Designing an antibody Fv against an archaeal lipoate-protein ligase

This site on an archaeal lipoate-protein ligase poses a mixed chemical problem. Its strands expose aromatic and aliphatic side chains among lysines and an arginine, with acidic residues in nearby loops. A binder has to cover the greasy surface while accommodating charges of both signs.

Target: MKNIKEVNGYSVGEIKASKYLRVVLRKKDDNVIEDIKIIGDFFAFPESAVDSLEDDLKGKTLEEALNIVEGYDVIFTGITKEDLKNAIKQAFKGGKNL

Starting Fv: VH: QVQLQESGPGLVKPSETLSLTCAVSGYSISSFYALGWIRQPPGKGLEWIGSIDRDGDTNYNPSLKSRVTISVDTSKNQFSLKLSSVTAADTAVYYCAGRYFDDFSFSNWGQGTLVTVSS VL: QSVLTQPPSVSAAPGQKVTISCSGSSSNVDLFILSWYQQLPGTAPKRLIYDIDKRASGIPDRFSGSKSGTSATLGITGLQTGDEADYYCGTKAKTKGIVFGGGTKLEIK

Modelled complex:
């Protein structure tokens, strides 16, 4: 298993599904998402949903973030919502509270 | 040693289709996550043309999208570029390049081939 | 493309240090997937830096990368005449394609 990955001080979660998925995040107070980006070769419908989801995840705990992803009005191709949730968990594990 | 080598006609007439092939040696083409084409007009910067990933899904520069086709022939360890309806503005050095799965950068580049669009 | 902005040129004397900036112009360009390429005259680009701050294999540690906000920086110390080249940043624009900066010519004077 690879050690926890960081990019410029952000924790990284990666899932190699049908398409590549990377989540980078920075935590506030070790349990709240301060900033998050969802990046990869997958597709999303509507196209704006990824940006909206990033914004909605800011200020959330891990549990809240996973619930938001599960219920989000978005259709992915190349990854699943479960893949995205696992990438977020992996990035949180790179922090101290996981 | 991994090598990428572009080949194809160096001269293409306006309105015709530019067609290039990239041969990969020393490495299986399917071991790259994605394969791309980048061009550089003389004296100018790099412009990404498009990529094809391991699943055969293509992603093209929006400014070129209607004219670009990228394909892979794994049995020949090669991939190709077709750019239709060329004009003098398509004169450039054309590079093929490979990208690894979790790198998102072009780790391996061909040496480039100049294609001139002229009557 | 003005999505990634680089200065057109920089210059410095041998032995000195230089930095080259690469700035994103929108939230669509997050610069968390950013690389730097060196193009010596008459040659293909060669990757120097990937993932913002990681050196490619065989690249000496006088080349470094960093990011602050929507701006990334390539640093080159101990400048040598052989460093005279064009330098490009490149990024993956979220779920879309690849974007390169306009390039920076480094002149060693």
């Amino acid at each position: 298993m690879k050690n926890i990955k960081e990019v410029n001080g952000y924790s990284v979660g990666e899932i190699k599904a049908s398409k590549y998925l990377r989540v980078v995040l920075r935590k506030k107070d070790d349990n709240v998402i301060e900033d998050i980006k969802i990046i990869g070769d997958f597709f999303a419908f509507p196209e704006s949903a990824v940006d909206s989801l990033e914004d909605d995840l800011k200020g959330k705990t891990l549990e809240e973030a996973l619930n938001i992803v599960e219920g989000y009005d978005v259709i992915f191709t190349g990854i699943t919502k479960e893949d995205l949730k696992n990438a977020i968990k992996q990035a949180f594990k790179g922090g101290k509270n996981l | 040693q991994v090598q990428l080598q572009e080949s194809g006609p160096g001269l293409v007439k306006p309105s015709e289709t530019l067609s290039l092939t990239c041969a990969v040696s020393g490495y299986s083409i399917s071991s790259f996550y994605a394969l791309g084409w980048i061009r550089q007009p003389p004296g100018k910067g790099l412009e990404w043309i498009g990529s094809i990933d391991r699943d055969g899904d293509t992603n093209y520069n929006p400014s070129l999208k209607s004219r670009v086709t990228i394909s892979v022939d794994t049995s020949k360890n090669q991939f190709s570029l077709k750019l239709s309806s060329v004009t003098a503005a398509d004169t450039a050095v054309y590079y093929c390049a490979g990208r690894y799965f979790d790198d998102f950068s072009f780790s391996n580049w061909g040496q480039g081939t100049l294609v001139t669009v002229s009557s | 493309q003005s999505v990634l902005t680089q200065p057109p040129s920089v210059s410095a004397a041998p032995g000195q240090k230089v930095t080259i900036s690469c700035s994103g112009s929108s939230s669509n360009v997050d610069l968390f997937i950013l690389s730097w390429y060196q193009q010596l005259p008459g040659t293909a680009p060669k990757r120097l830096i990937y993932d913002i701050d990681k050196r490619a294999s065989g690249i000496p540690d006088r080349f470094s990368g960093s990011k602050s906000g929507t701006s990334a920086t390539l640093g080159i110390t101990g400048l040598q005449t052989g460093d005279e080249a064009d330098y490009y940043c490149g990024t993956k624009a979220k779920t879309k394609g690849i974007v390169f900066g306009g390039g920076t010519k480094l002149e060693i004077k």

Numbering is sequential along each chain. All structures and binding changes here are computed by a model, not measured. Each mutant is built on the running best, initially the starting Fv.

1. VH Tyr33 hydrogen-bonds to target Asp41, and VL Asp51 forms salt bridges with target Lys5 and Arg22. What follows from isoleucine in place of VH Tyr33 and proline in place of VL Asp51? Prediction: The mutant is far inferior by the score and is dropped. No reliable binding arrangement emerges. Neither new side chain can supply the old polar contacts, but their effects cannot be separated.

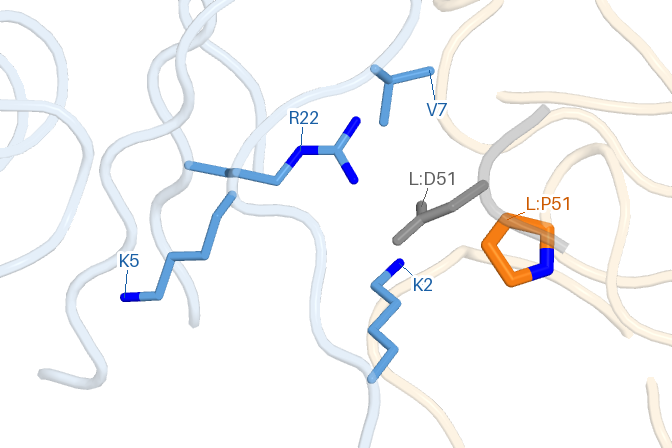
Proline (new, orange) in place of VL Asp51 (old, gray), with target Lys2, Lys5, Val7 and Arg22 in blue. The close-ups each come from a single predicted structure, whose polar contacts are dashed; only those that persist from model to model count as bonds in the text.

2. VH Asp102 lies against target Tyr20 and near the like charge of Glu14, while VH Leu35 and Arg54 make no lasting contact. What about tryptophan in place of Leu35, tyrosine in place of Arg54 and glycine in place of Asp102? Prediction: The predicted effect is strongly positive, and this becomes the running best. Tyr54 hydrogen-bonds to the backbone of target Ser18, the Gly102 backbone to target Arg22, and VL Asp53 to the backbone of target Asn8. Trp35 has no steady contact. Relief of repulsion and the new bonds may both help, though no swap is isolated.

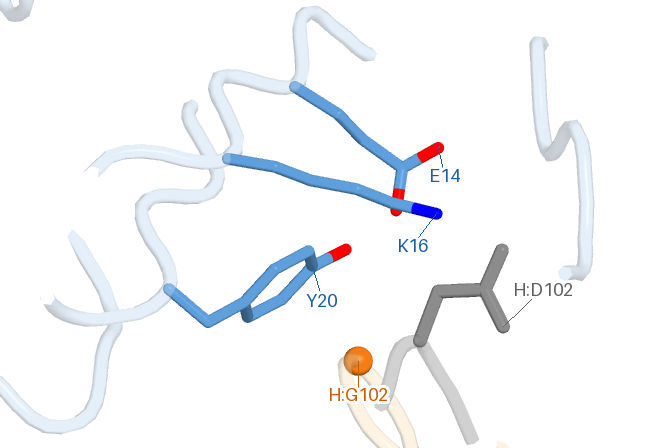
Glycine in place of VH Asp102, with target Glu14, Lys16 and Tyr20.

3. VL Ala93 has no steady partner on the target. What does aspartate in place of Ala93 do? Prediction: The mutant is expected to be a much weaker binder and is discarded. Asp93 finds no partner either, yet the Fv sits differently. The charge may disturb the CDR-L3 loop.

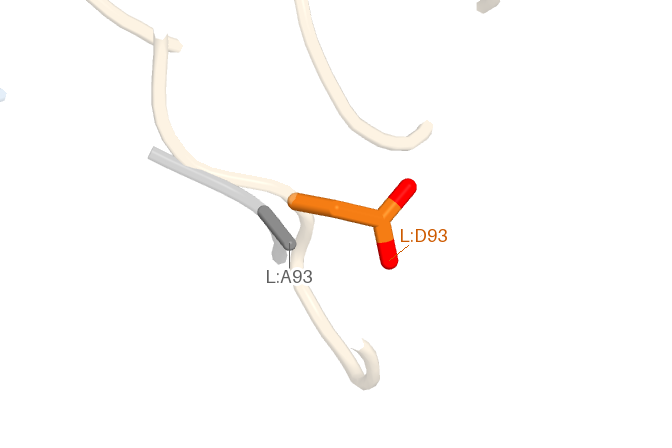
Aspartate in place of VL Ala93, with the old binder laid onto the new pose.

4. How does histidine in place of VH Asn59 fare alongside aspartate in place of VL Ala93, when neither original residue steadily touches the target? Prediction: The pair comes out far behind in the prediction, with no dependable pose. Asp93 is damaging alone, so this says little about histidine.

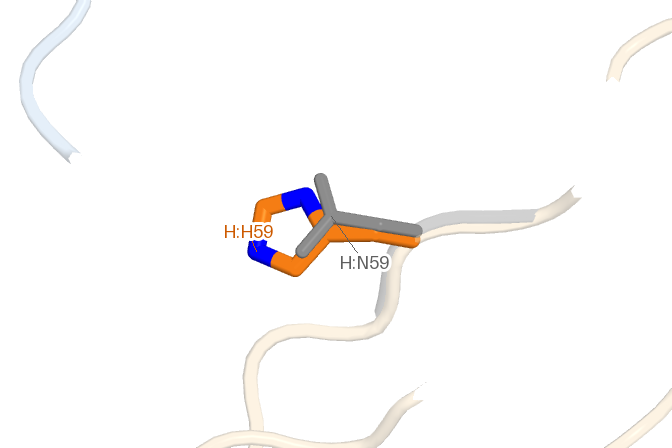
Histidine in place of VH Asn59, with the mutant laid onto the earlier pose.

5. VH Asp53 and Asp55 form salt bridges with target Lys19, and VL Phe32 rests on target Tyr10, Val24 and Lys37. What happens with asparagine in place of Asp53, serine in place of Asp55 and glycine in place of Phe32? Prediction: The set is predicted to be severely damaging. The model cannot place the Fv confidently, plausibly because charge pairing and aromatic packing vanish together.

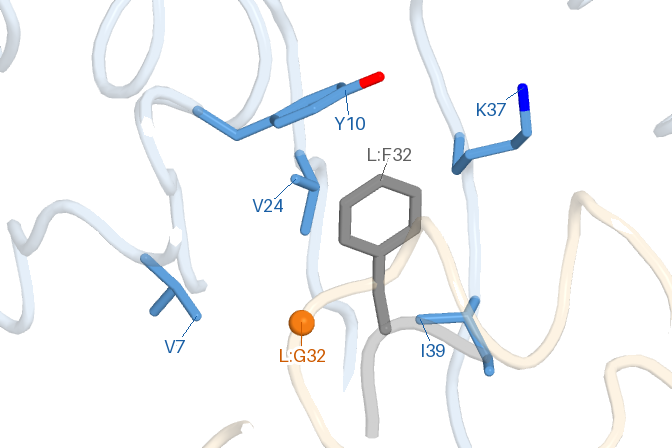
Glycine in place of VL Phe32, with target Val7, Tyr10, Val24, Lys37 and Ile39.

6. VL Ala93 and Ile98 both lack steady target contacts. What comes of aspartate in place of Ala93 with tryptophan in place of Ile98? Prediction: The predicted effect is strongly negative, so the running best stands. The pose changes, although neither new residue engages the target. Asp93 is again a likely cause.

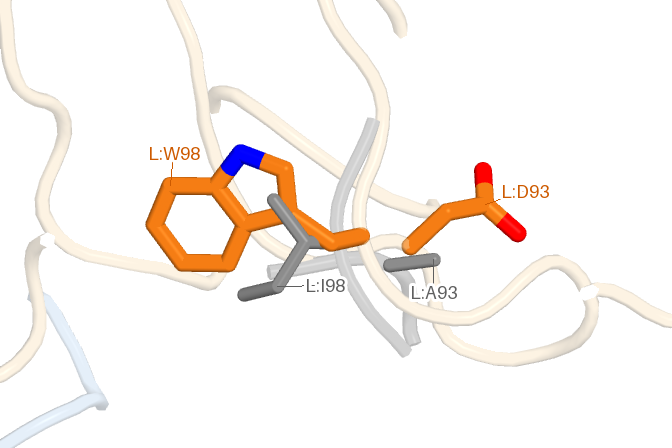
Aspartate in place of VL Ala93 and tryptophan in place of VL Ile98, with the old binder laid onto the new pose.

7. VL Asn28, in CDR-L1, makes no lasting contact with the target. What does lysine in place of Asn28 do? Prediction: The mutant is superior by the score and becomes the running best. Lys28 has no steady partner either, so the contacts do not explain the gain.

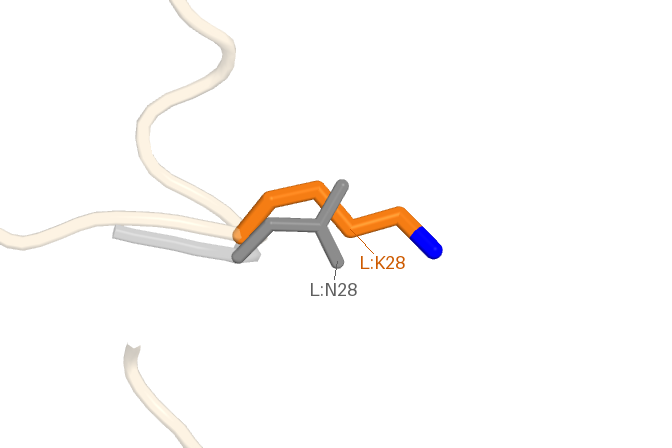
Lysine in place of VL Asn28.

8. VH Phe101 lies against target Lys16, Lys19 and Tyr20, VH Gly102 grazes target Tyr20 and Arg22, and VL Ile33 meets target Ile39. What about leucine in place of Phe101, aspartate in place of Gly102 and threonine in place of Ile33? Prediction: This is expected to be a far weaker binder and is set aside. It has no trustworthy pose. Reduced hydrophobic surface and the return of an acid near target Glu14 could both contribute.

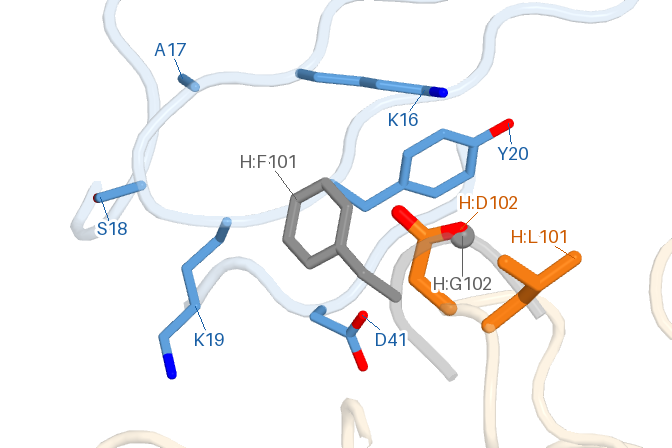
Leucine in place of VH Phe101 and aspartate in place of VH Gly102, laid onto the earlier pose, with target residues including Lys16, Lys19 and Tyr20.

9. Neither VH Asn59 nor VL Gly97 steadily touches the target. How does histidine in place of Asn59 fare with leucine in place of Gly97? Prediction: The mutant comes out ahead in the prediction and becomes the running best. Neither newcomer holds a contact, but VL Phe32 now reaches target Val7, and VL Lys96 hydrogen-bonds to the backbone of target Phe42. The benefit appears indirect and cannot be assigned to either swap.

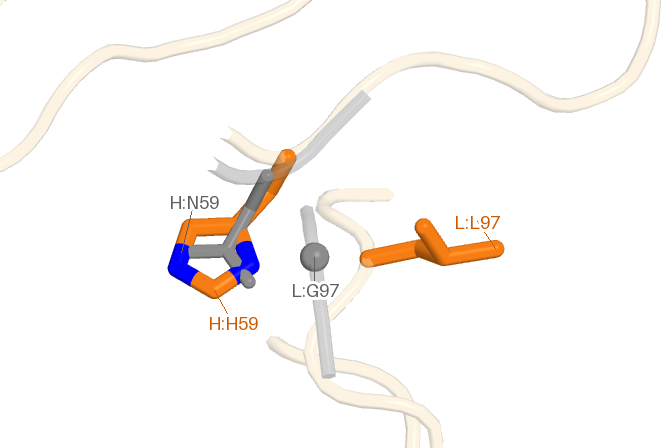
Histidine in place of VH Asn59 and leucine in place of VL Gly97.

10. VH Asp55 pairs with target Lys19, VL Ser26 brushes target Lys37, and VL Lys54 hydrogen-bonds to the backbone of target Glu6. What follows from asparagine in place of both Asp55 and Ser26, with aspartate in place of Lys54? Prediction: The mutant is far inferior by the score. Asn55 bonds to the backbone of target Ser18, Asp54 pairs with target Lys5, and Asn26 has no steady partner. The salt bridges from VH Asp55 to target Lys19 and VH Arg99 to target Asp41 disappear, and VH Asp53 sits near that same acid. These costs probably outweigh the new contacts.

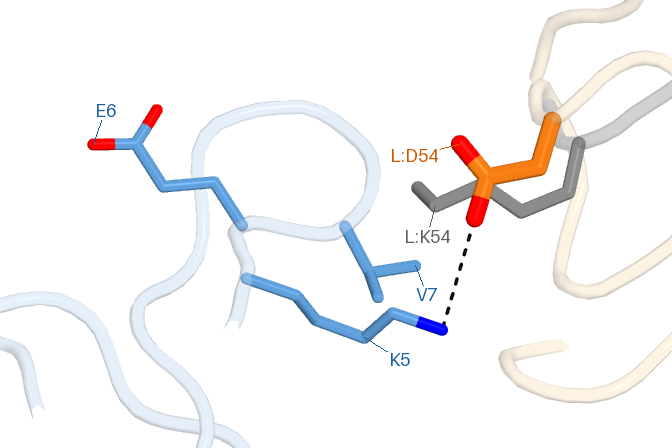
Aspartate in place of VL Lys54, with target Lys5, Glu6 and Val7.

11. What does asparagine in place of VL Lys54 do alone, given the lysine's bond to the backbone of target Glu6? Prediction: The predicted effect is negative, and lysine stays. Asn54 hydrogen-bonds to target Lys5 instead, while VL Ile52 and Asp53 lose hold of target Asn8. The shorter side chain may shift how CDR-L2 meets this target loop.

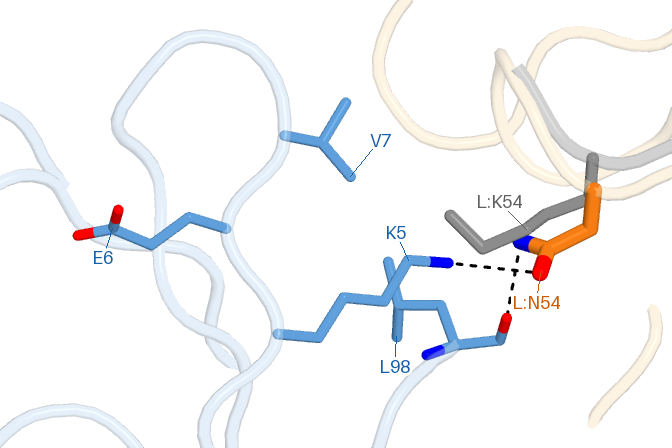
Asparagine in place of VL Lys54, with target Lys5, Glu6, Val7 and Leu98.

12. VH Tyr33 hydrogen-bonds to target Lys19 and rests on Asp41, VH Tyr54 bonds to the backbone of target Ser18, and VL Ser26 skims target Lys37. What about phenylalanine in place of Tyr33, leucine in place of Tyr54 and glutamine in place of Ser26? Prediction: The mutant is expected to be a weaker binder and is not kept. Gln26 hydrogen-bonds to target Lys37, but Phe33 and Leu54 disengage, and VH Arg99, Gly102 and Phe104 also lose contacts. The tyrosine hydroxyls may help seat VH.

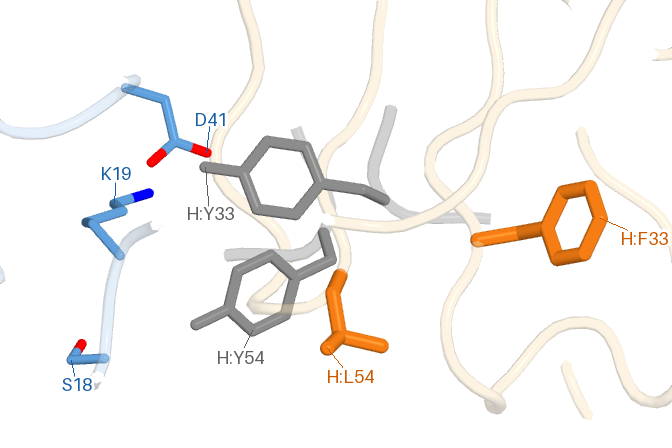
Phenylalanine in place of VH Tyr33 and leucine in place of VH Tyr54, with target Ser18, Lys19 and Asp41.

13. The backbone of VH Gly102 hydrogen-bonds to target Arg22. What happens with serine in place of Gly102? Prediction: The swap is predicted to be highly damaging, so glycine stays. Ser102 lies against target Tyr20 without the Arg22 bond. VH Arg99 loses its salt bridge to target Asp41, and VH Phe101 leaves target Lys16. CDR-H3 may need glycine's small size or backbone freedom here.

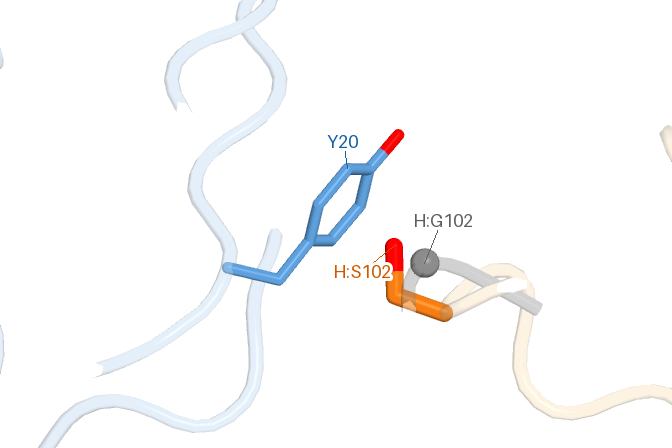
Serine in place of VH Gly102, with target Tyr20.

14. VH Phe104 covers target Tyr20, Ile39, Gly40 and Asp41. How does leucine in place of Phe104 fare? Prediction: The swap is predicted to be tolerated, roughly a tie, and the running best is unchanged. Leu104 retains target Tyr20 and Gly40, while VL Phe32 loses target Val7. A smaller hydrophobic side chain apparently suffices.

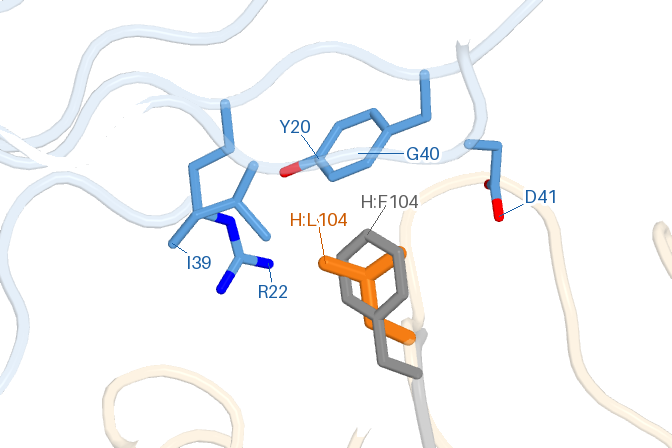
Leucine in place of VH Phe104, with target Tyr20, Arg22, Ile39, Gly40 and Asp41.

15. VH Tyr33 contacts target Lys19 and Asp41, VH Asp55 pairs with that lysine, and VL Phe32 spans target Val7, Tyr10, Val24 and Lys37. What comes of phenylalanine in place of Tyr33, leucine in place of Asp55 and valine in place of Phe32? Prediction: The mutant comes out far behind in the prediction, and its placement is uncertain. Removing polar partners of target Lys19 and shrinking the hydrophobic cover are both plausible causes.

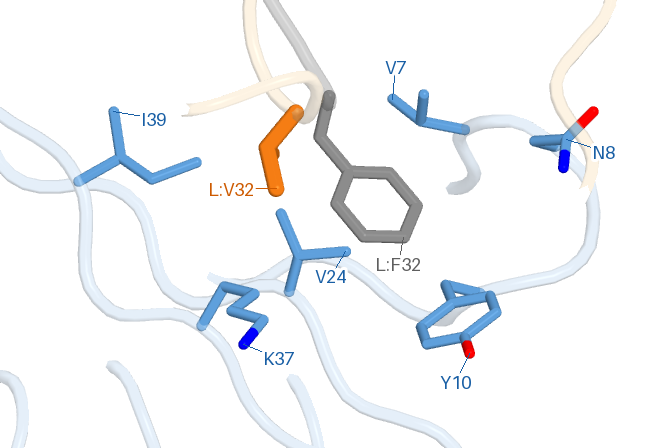
Valine in place of VL Phe32, laid onto the earlier pose, with target residues including Val7, Tyr10, Val24 and Lys37.

16. VL Asp51 forms a salt bridge with target Arg22. What does histidine in place of VL Asp51 do? Prediction: The predicted effect is strongly negative, and aspartate stays. No convincing complex emerges. Histidine, like proline earlier, offers the arginine no negative charge, which probably matters here.

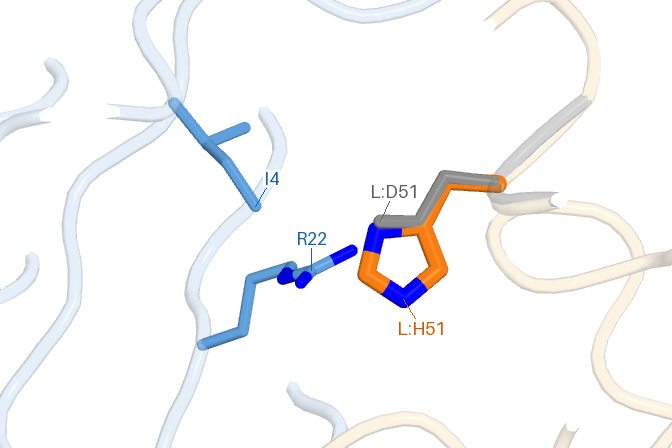
Histidine in place of VL Asp51, with target Ile4 and Arg22.

The overall best is mutant 9, far superior to the start by the score and with a confidently predicted interface. It carries VH Trp35, Tyr54, His59 and Gly102, plus VL Lys28 and Leu97.

Final Fv: VH: QVQLQESGPGLVKPSETLSLTCAVSGYSISSFYAWGWIRQPPGKGLEWIGSIDYDGDTHYNPSLKSRVTISVDTSKNQFSLKLSSVTAADTAVYYCAGRYFGDFSFSNWGQGTLVTVSS VL: QSVLTQPPSVSAAPGQKVTISCSGSSSKVDLFILSWYQQLPGTAPKRLIYDIDKRASGIPDRFSGSKSGTSATLGITGLQTGDEADYYCGTKAKTKLIVFGGGTKLEIK

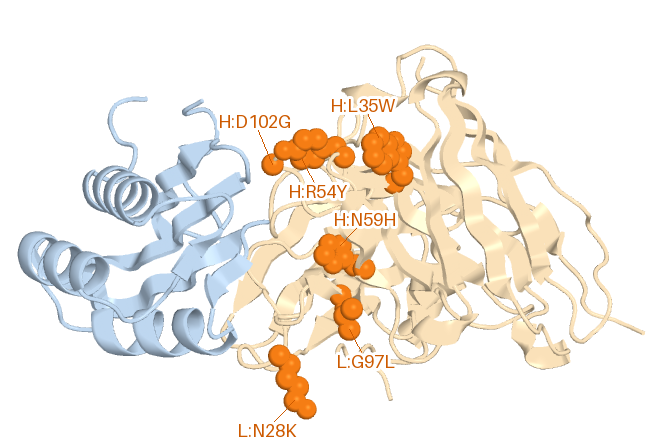
The final complex, with the target pale blue, the binder pale orange and the side chains that differ from the start as orange spheres.

The predictions favor matched charges around a hydrophobic center. The clearest single-swap evidence supports an acid at VL 51 facing target Arg22, glycine at VH 102, and lysine at VL 54 reaching the backbone of target Glu6. The modelled interface also pairs VH Asp55 with target Lys19, VH Arg99 with target Asp41, and VL Lys94 with target Asp51.

Combined swaps suggest, less firmly, keeping hydrogen-bonding tyrosines at VH 33 and 54, aromatic rings at VH 101 and VL 32 over target Tyr20 and Tyr10 respectively, and VL Ile33 against target Ile39. VH 104 accepts phenylalanine or leucine. The predictions disfavor even a small side chain like serine at VH 102, stripping target Lys19 of its polar partners, and aspartate at VL 93, although that position makes no steady target contact.